# An antibody Fv against a pentapeptide repeat protein

The surface this Fv covers is a patch of loops on a pentapeptide repeat-containing protein from Nocardia jinanensis. It mixes exposed leucines, a tyrosine and a tryptophan with acidic and basic side chains.

Target sequence: MLLSGSGLDFTNSDLSGLDLLGAELSEAILTDVKLIGTDLYTAWLTAADIRRADLSGADLRKVQGRGCHAQHAVFHGADL

Starting Fv: VH: QVQLVQSGAELKKPGASVKLSCKASGYTFTDYLMSWVKQATGQGLEWIGEIVPYKDRAYYNEKFKGRATLTADKSTSTAYMELRSLRSEDSAVYFCARGDGPHGFDIWGTGTTVTVSS VL: DIQMTQSPSSLSASVGDRVTITCKASDHILGALAWYQQKPGQAPRLLISGASSLQTGVPSRFSGSGTGKDYTLTISSLQPEDFATYYCQQSATRKRTFGGGTKVEIK

Predicted structure:
């Protein structure tokens, strides 16, 4: 069971190009979110739901991504 | 050799401030993060915060926010922690520790003892 | 905030014994857990990251396991140099938190 009551819901949002460096997004619902070219360096995505999210061109270096649900997420040109 | 060299012991009175240093060598300073960890005598470990030298960004344990300031000087590969409005419960050993986000702290400084007494 | 409850707080064991130390997280941390060894007057030393990944130079008698909220550090055959305090630490969230420590005494 994931942490209850703590995740923010960003479903279908466009967060592309944002500075989300070090962002606390553990358990966030990021289903169908656009994160194209987003700076996610050192972001915290533990147990986040990124199904069908578009992370093309994102900076994902040093991310905590354990337990992410990433079915159909796109990472074209992302920096890992 | 990768190492973190910390500044020497500090003796302070309540209400004073202290600024501790942590000089990194043997690796590219901006490729890693630097955390600070408190250990009071005979006690466990408490995370204070971390700085991301690459972007000069700092994040804090809310317990220390408002009193602690983390900075880094990329030209000297040195991280700093300033702790203001010192109290007796701030007496502790303070460690700097290198991290990379998804893993533990793999390199630790030797620690700096801060003693706050009337 | 994720609290880490570590047990026991102390234990005594003989050289050659199998020692098990546990940490329980207040919320799921999904394997984002490290174990440290600290000897008196020294900085902590990272033993294990990612719940089970042994750091280079750490003896193979140390191992880690666990999932979800429940994690263990095992020393398969205790040696005299293993006298120390052991800490777990979660990194599932930006605010890292440590267990309270387990002091292991040889005897």
């Amino acid at each position: 069971m994931l942490l209850s009551g703590s995740g923010l819901d960003f479903t279908n949002s466009d967060l592309s190009g944002l500075d989300l460096l070090g962002a606390e997004l553990s358990e966030a619902i990021l289903t169908d979110v656009k994160l194209i070219g987003t700076d996610l360096y050192t972001a915290w995505l533990t147990a986040a739901d990124i199904r069908r999210a578009d992370l093309s061109g994102a900076d994902l270096r040093k991310v905590q991504g354990r337990g992410c649900h990433a079915q159909h997420a796109v990472f074209h040109g992302a920096d890992l | 050799q990768v190492q973190l060299v910390q500044s020497g012991a500090e003796l302070k009175k309540p209400g004073a401030s202290v600024k501790l240093s942590c000089k990194a060598s043997g690796y590219t300073f901006t490729d890693y993060l630097m955390s600070w960890v408190k250990q009071a005598t005979g006690q466990g470990l408490e995370w204070i915060g971390e700085i991301v030298p690459y972007k000069d960004r700092a994040y804090y344990n809310e317990k220390f926010k408002g009193r602690a300031t983390l900075t880094a000087d990329k030209s000297t590969s040195t991280a700093y922690m300033e702790l203001r409005s010192l109290r007796s419960e701030d007496s502790a050993v303070y460690f700097c520790a290198r991290g990379d986000g998804p893993h533990g702290f793999d390199i630790w400084g030797t620690g700096t003892t801060v003693t706050v007494s009337s | 905030d994720i609290q880490m409850t570590q047990s026991p707080s102390s234990l005594s064991a003989s050289v050659g014994d199998r020692v098990t130390i546990t940490c329980k997280a207040s919320d799921h941390i999904l394997g984002a857990l490290a174990w440290y060894q600290q000897k008196p007057g020294q900085a902590p030393r990272l033993l294990i990251s990612g719940a089970s990944s042994l750091q280079t130079g750490v003896p193979s008698r140390f191992s880690g396991s666990g999932t979800g909220k429940d994690y263990t550090l095992t020393i398969s055959s205790l040696q005299p140099e293993d006298f120390a305090t052991y800490y777990c630490q979660q990194s599932a969230t930006r605010k890292r938190t440590f267990g309270g420590g387990t002091k292991v005494e040889i005897k």

Heavy and light chain residues carry the prefixes H: and L:, target residues have none, and numbering is sequential along each chain. Structures and outcomes here are computed, not measured, with each swap judged by how a model rates the interface.

At the start, CDR-H2 lies over D19, L21, D39 and Y41, and CDR-H3 meets K62 to Q64. CDR-L3 covers G22 to S26 and W44, while CDR-L1 reaches A47 and R66. Each candidate is built on, and compared with, the best design so far, called the reference.

## L:T93R

With L:T93R in CDR-L3, the Fv is predicted to bind more tightly. The threonine only grazes E24, S26 and W44, whereas arginine lies against S26 and forms a salt bridge with E27. Its length and positive charge probably let it use an acid that threonine cannot reach. This becomes the reference.

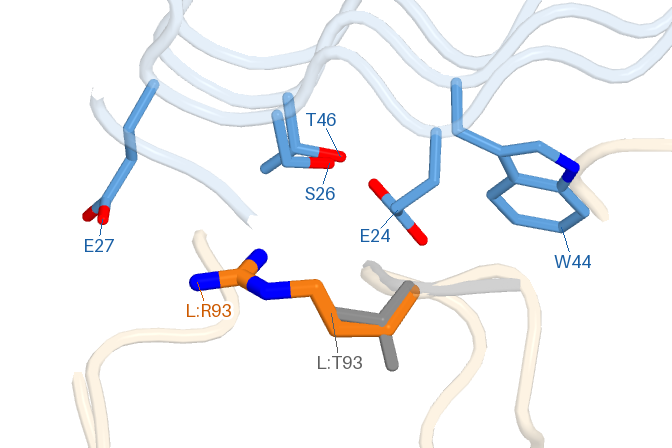
L:T93R near E24, S26, E27 and W44, with the old side chain gray, the new one orange and target residues blue. Each close-up shows one of several predicted models, with close polar atoms joined by dashes; a bond that most other predictions lack is treated as absent in the text.

## H:Y59M + L:L30Y

The modelled interaction gets stronger with H:Y59M + L:L30Y. In CDR-H2, methionine gives up the tyrosine's packing and hydrogen bond at L21, keeps G22 and picks up L2. In CDR-L1, the tyrosine ring retains leucine's contacts with A47 and R66 and extends to T46 and G67. Broader packing could explain the gain, but the credit cannot be divided. Both swaps are carried forward.

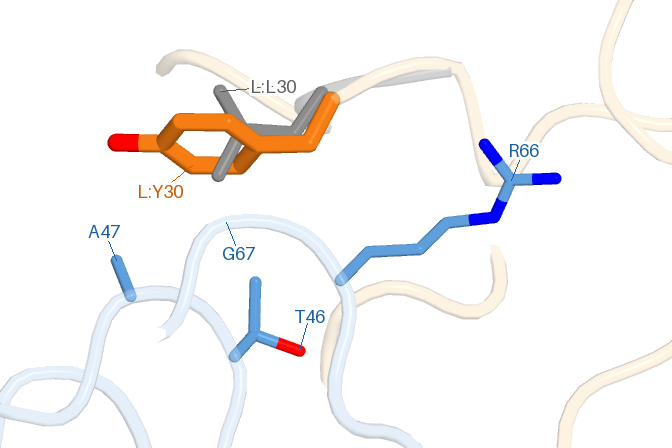
L:L30Y beside T46, A47, R66 and G67.

## L:Y30F + L:R94H

L:Y30F + L:R94H ranks lower. Phenylalanine reproduces the tyrosine's contacts. Histidine in CDR-L3, however, loses the arginine's hydrogen bond to the G22 backbone and its packing against E24. That makes L:R94H the likelier cause, though neither swap is isolated. The reference stays.

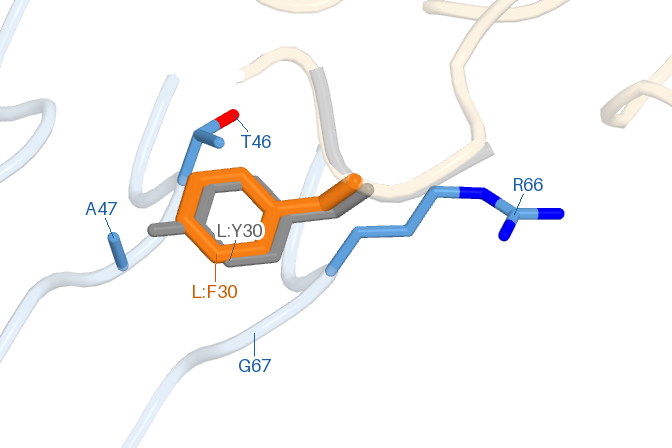
L:Y30F beside T46, A47, R66 and G67.

## H:D31H + L:R94Y

The candidate carrying H:D31H + L:R94Y scores below the reference. Position H:31, in CDR-H1, bonds to K62 through its backbone, and histidine preserves that. The tyrosine covers L2, E24 and W44 but makes no hydrogen bond to G22. Elsewhere, H:L33 leaves K62 and H:M59 leaves G22, while H:K55 gains Y41. Neither swap is kept.

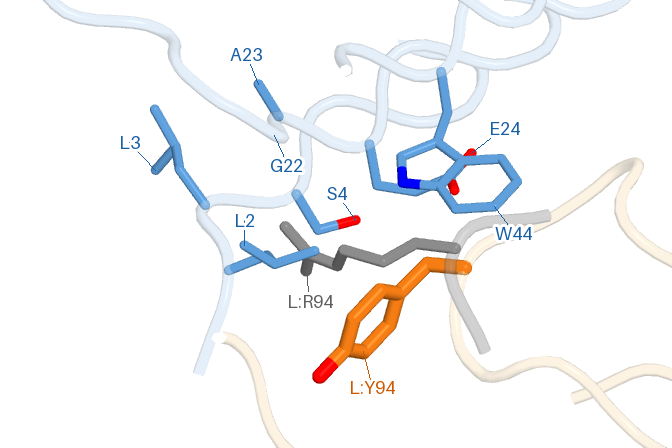
L:R94Y with L2, G22, E24 and W44.

## L:R94Y

On its own, L:R94Y is predicted to bind more weakly. Again the packing and the main-chain bond to E24 survive while the G22 bond goes. L:Y30 also slips off G67, and L:R93 gains packing with E27. An aromatic ring apparently cannot stand in for a long, flexible hydrogen bond donor here, so the arginine remains.

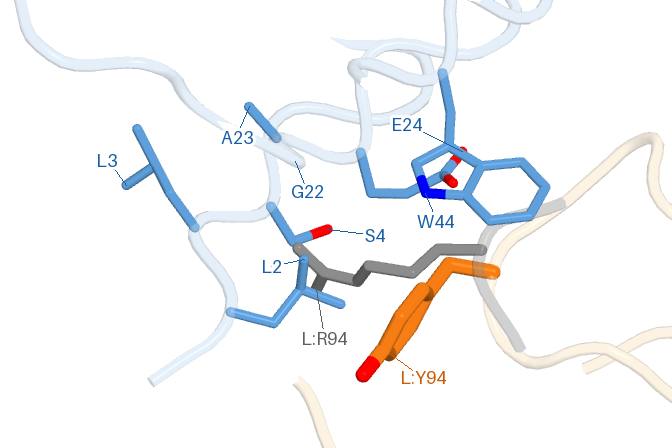
L:R94Y among L2, G22, A23, E24 and W44.

## H:P102S

H:P102S, in CDR-H3, leaves the ranking about level. Proline rests against K62, V63 and Q64 and makes a backbone hydrogen bond to Q64, whereas serine merely brushes Q64. The neighbouring H:H103 steps in, contacting W44 and Q64 and bonding to the K62 backbone, which may offset the loss. The reference keeps its proline.

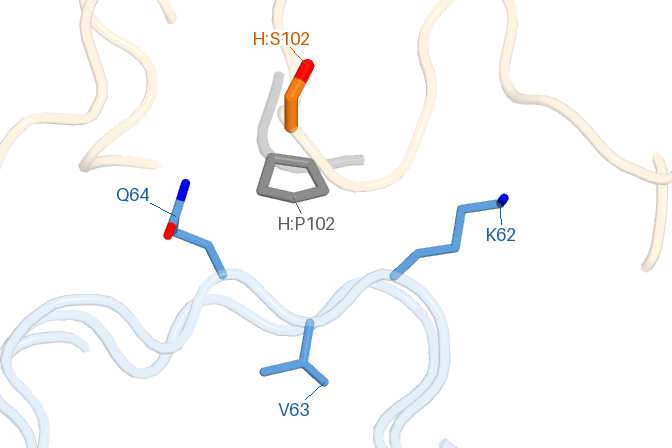
H:P102S next to K62, V63 and Q64.

## L:Y30P

There is little predicted change with L:Y30P. Proline loses A47 but still meets T46, R66 and G67 and keeps the backbone bond to R66, while L:A92 adds packing with T46. An aromatic ring therefore seems dispensable at this position. With no gain, the tyrosine stays.

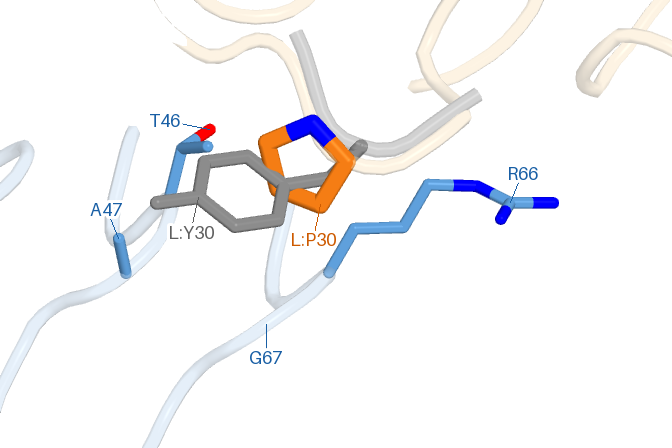
L:Y30P beside T46, A47, R66 and G67.

## H:A58P + L:G31P

H:A58P + L:G31P is expected to be a much weaker binder. Neither position has more than a glancing contact before or after, H:58 in CDR-H2 or L:31 in CDR-L1. The losses lie elsewhere: H:L33 and H:P102 both leave K62, and H:P102 loses its bond to Q64. Proline restricts the backbone and removes an amide hydrogen, so either swap may distort its loop. Both are dropped.

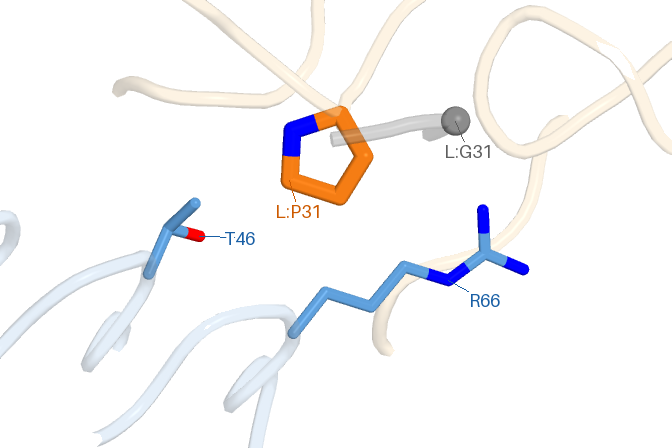
L:G31P near T46 and R66.

## L:G50D

L:G50D, in CDR-L2, scores above the reference. Like the glycine, aspartate only skims R66. Elsewhere L:S91 gains contact with W44 and H:P102 loses its bond to Q64. A negative charge near R66 is plausibly favorable, but no salt bridge appears, and the contacts do not clearly explain the gain. The swap joins the reference.

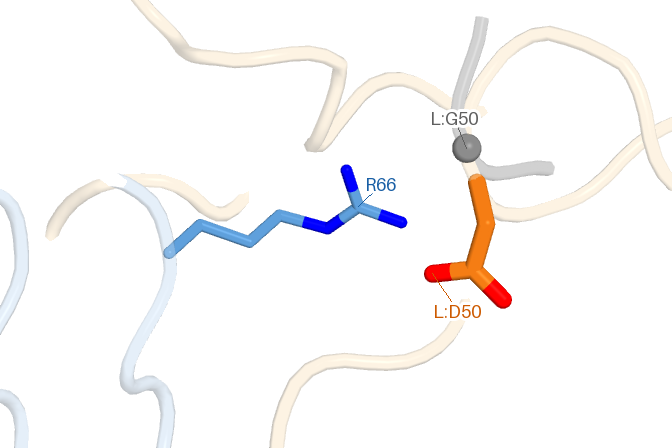
L:G50D near R66.

## L:R94V

With L:R94V, the modelled interaction gets much weaker. Valine touches L2, E24 and W44 and keeps the main-chain bond to E24, but its side chain cannot hydrogen bond to G22. H:P102 also loses K62. The G22 bond is missing as it was with tyrosine, though that alone does not explain the larger fall. Valine is rejected.

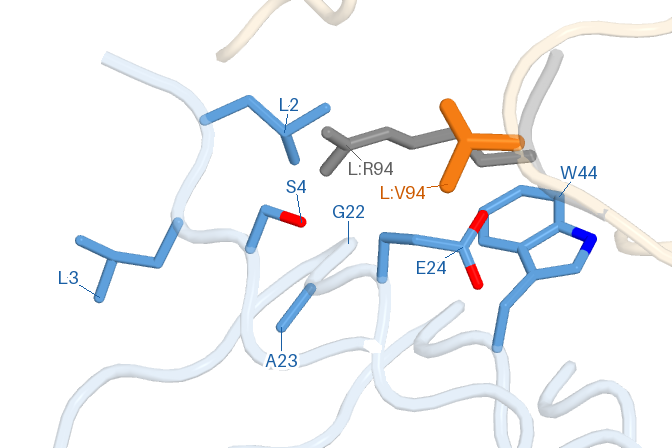
L:R94V with L2, G22, E24 and W44.

## H:Y54D + L:R94A

H:Y54D + L:R94A ranks lower. Aspartate in CDR-H2 abandons the tyrosine's packing against Y41, and alanine loses the G22 bond and the packing with E24. Two salt bridges also go, H:K55 to D39 and H:D100 to K62, and H:K55 now sits near the like-charged R61. Either swap could be responsible, and neither is kept.

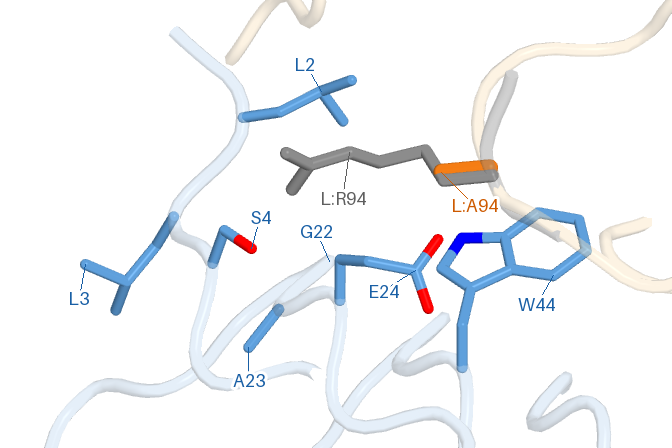
L:R94A with L2, G22, E24 and W44.

## H:R57Y + L:A32V

The pair H:R57Y + L:A32V scores far below the reference. In CDR-H2, tyrosine trades the D19 salt bridge for contact with L2 and hydrogen bonds to T42 and the Y41 backbone. In CDR-L1, valine presses against Q64 and R66, which alanine hardly reaches. H:K55 gains a salt bridge to the target's D59 but approaches R61, and L:S91 leaves W44. The lost D19 pairing or crowding at L:32 may outweigh the new contacts. The reference stands.

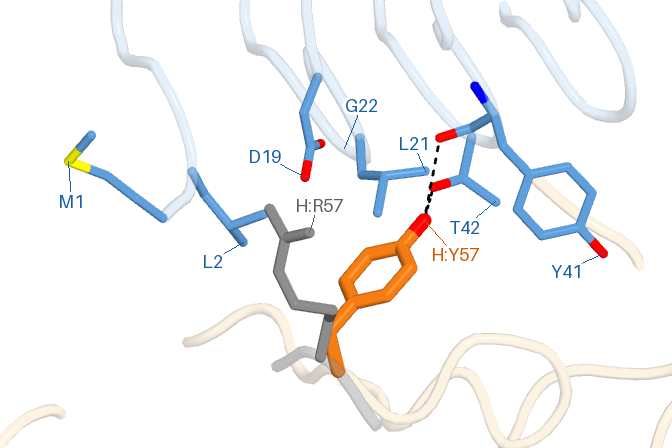
H:R57Y with L2, D19, L21, Y41 and T42.

## H:P102V

H:P102V is predicted to bind much more weakly. Valine holds K62 and Q64, with a backbone bond to the latter, but loses W44 and V63. L:S91 also leaves W44, and the H:D100 salt bridge to K62 breaks, although L:D50 now pairs with R66. Unlike serine, valine brings no new contacts from H:H103, so its branched side chain may disturb the loop without compensation. Proline is retained.

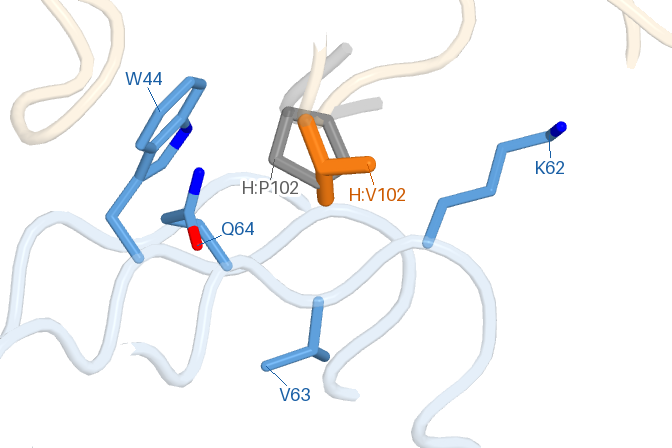
H:P102V with W44, K62, V63 and Q64.

## H:G101I

The modelled interaction weakens with H:G101I, in CDR-H3. Isoleucine meets W44 and Q64 where glycine makes only faint contacts, and L:D50 pairs with R66. But H:P102 comes off K62 and V63, and H:L33 off K62. The added bulk seems to displace useful neighbours, and the swap is discarded.

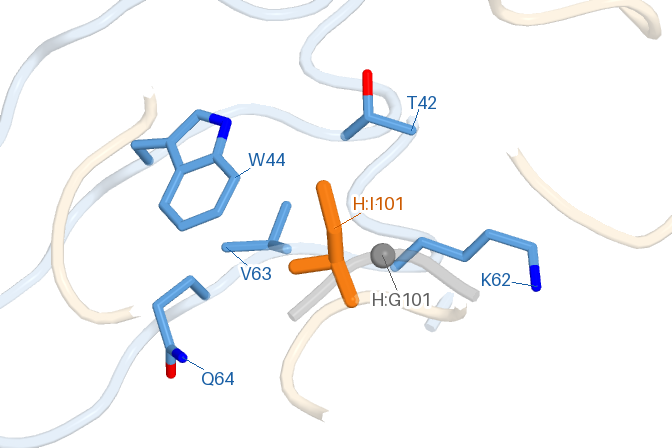
H:G101I with T42, W44, K62, V63 and Q64.

## L:A32P

L:A32P ranks far lower. Proline gains contact with Q64, while H:P102 loses V63. So small a change in contacts hardly accounts for the drop; strain in CDR-L1 or crowding near Q64 is possible. The alanine stays.

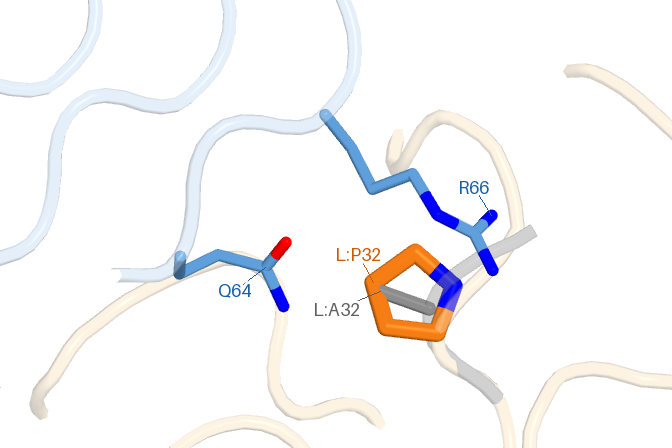
L:A32P near Q64 and R66.

## The resulting design

The best design carries H:Y59M + L:L30Y + L:G50D + L:T93R. It ranks far above the start, and its interface is predicted with confidence.

Final Fv: VH: QVQLVQSGAELKKPGASVKLSCKASGYTFTDYLMSWVKQATGQGLEWIGEIVPYKDRAMYNEKFKGRATLTADKSTSTAYMELRSLRSEDSAVYFCARGDGPHGFDIWGTGTTVTVSS VL: DIQMTQSPSSLSASVGDRVTITCKASDHIYGALAWYQQKPGQAPRLLISDASSLQTGVPSRFSGSGTGKDYTLTISSLQPEDFATYYCQQSARRKRTFGGGTKVEIK

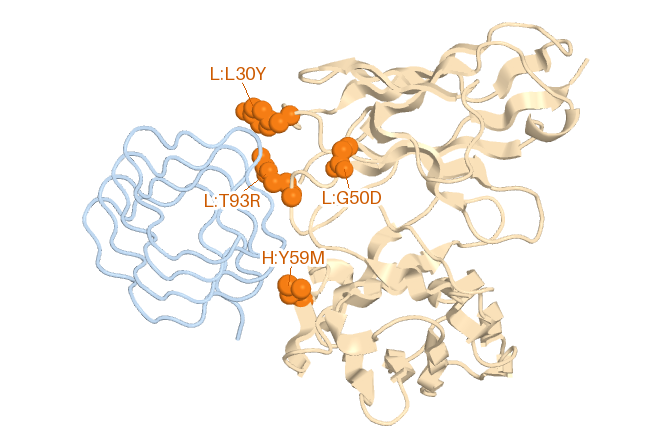
The whole final complex, with the target pale blue, the binder pale orange and side chains that differ from the start as orange spheres.

## What this target wants

The predictions favor two arginines in CDR-L3: L:R93 to pair with E27, and L:R94 to bond to the G22 backbone while lying against E24 and W44. Every candidate that replaces L:R94 loses that bond and ranks lower. They also favor aspartate at L:50, near R66.

In the modelled heavy chain, H:R57, H:K55 and H:D100 complement D19, D39 and K62, while H:V52 and H:Y54 cover Y41 and H:M59 meets L2. None of these is tested alone. Position L:30 packs around T46 and R66 about equally well as tyrosine or proline.

Around W44 and K62 to Q64, the predictions favor compact residues: glycine at H:101, proline or serine at H:102, and alanine at L:32. They argue against branched hydrophobic side chains in that part of CDR-H3, against proline at L:32, and against the paired prolines at H:58 and L:31. Extra contacts here do not by themselves improve predicted binding, particularly when they displace existing ones.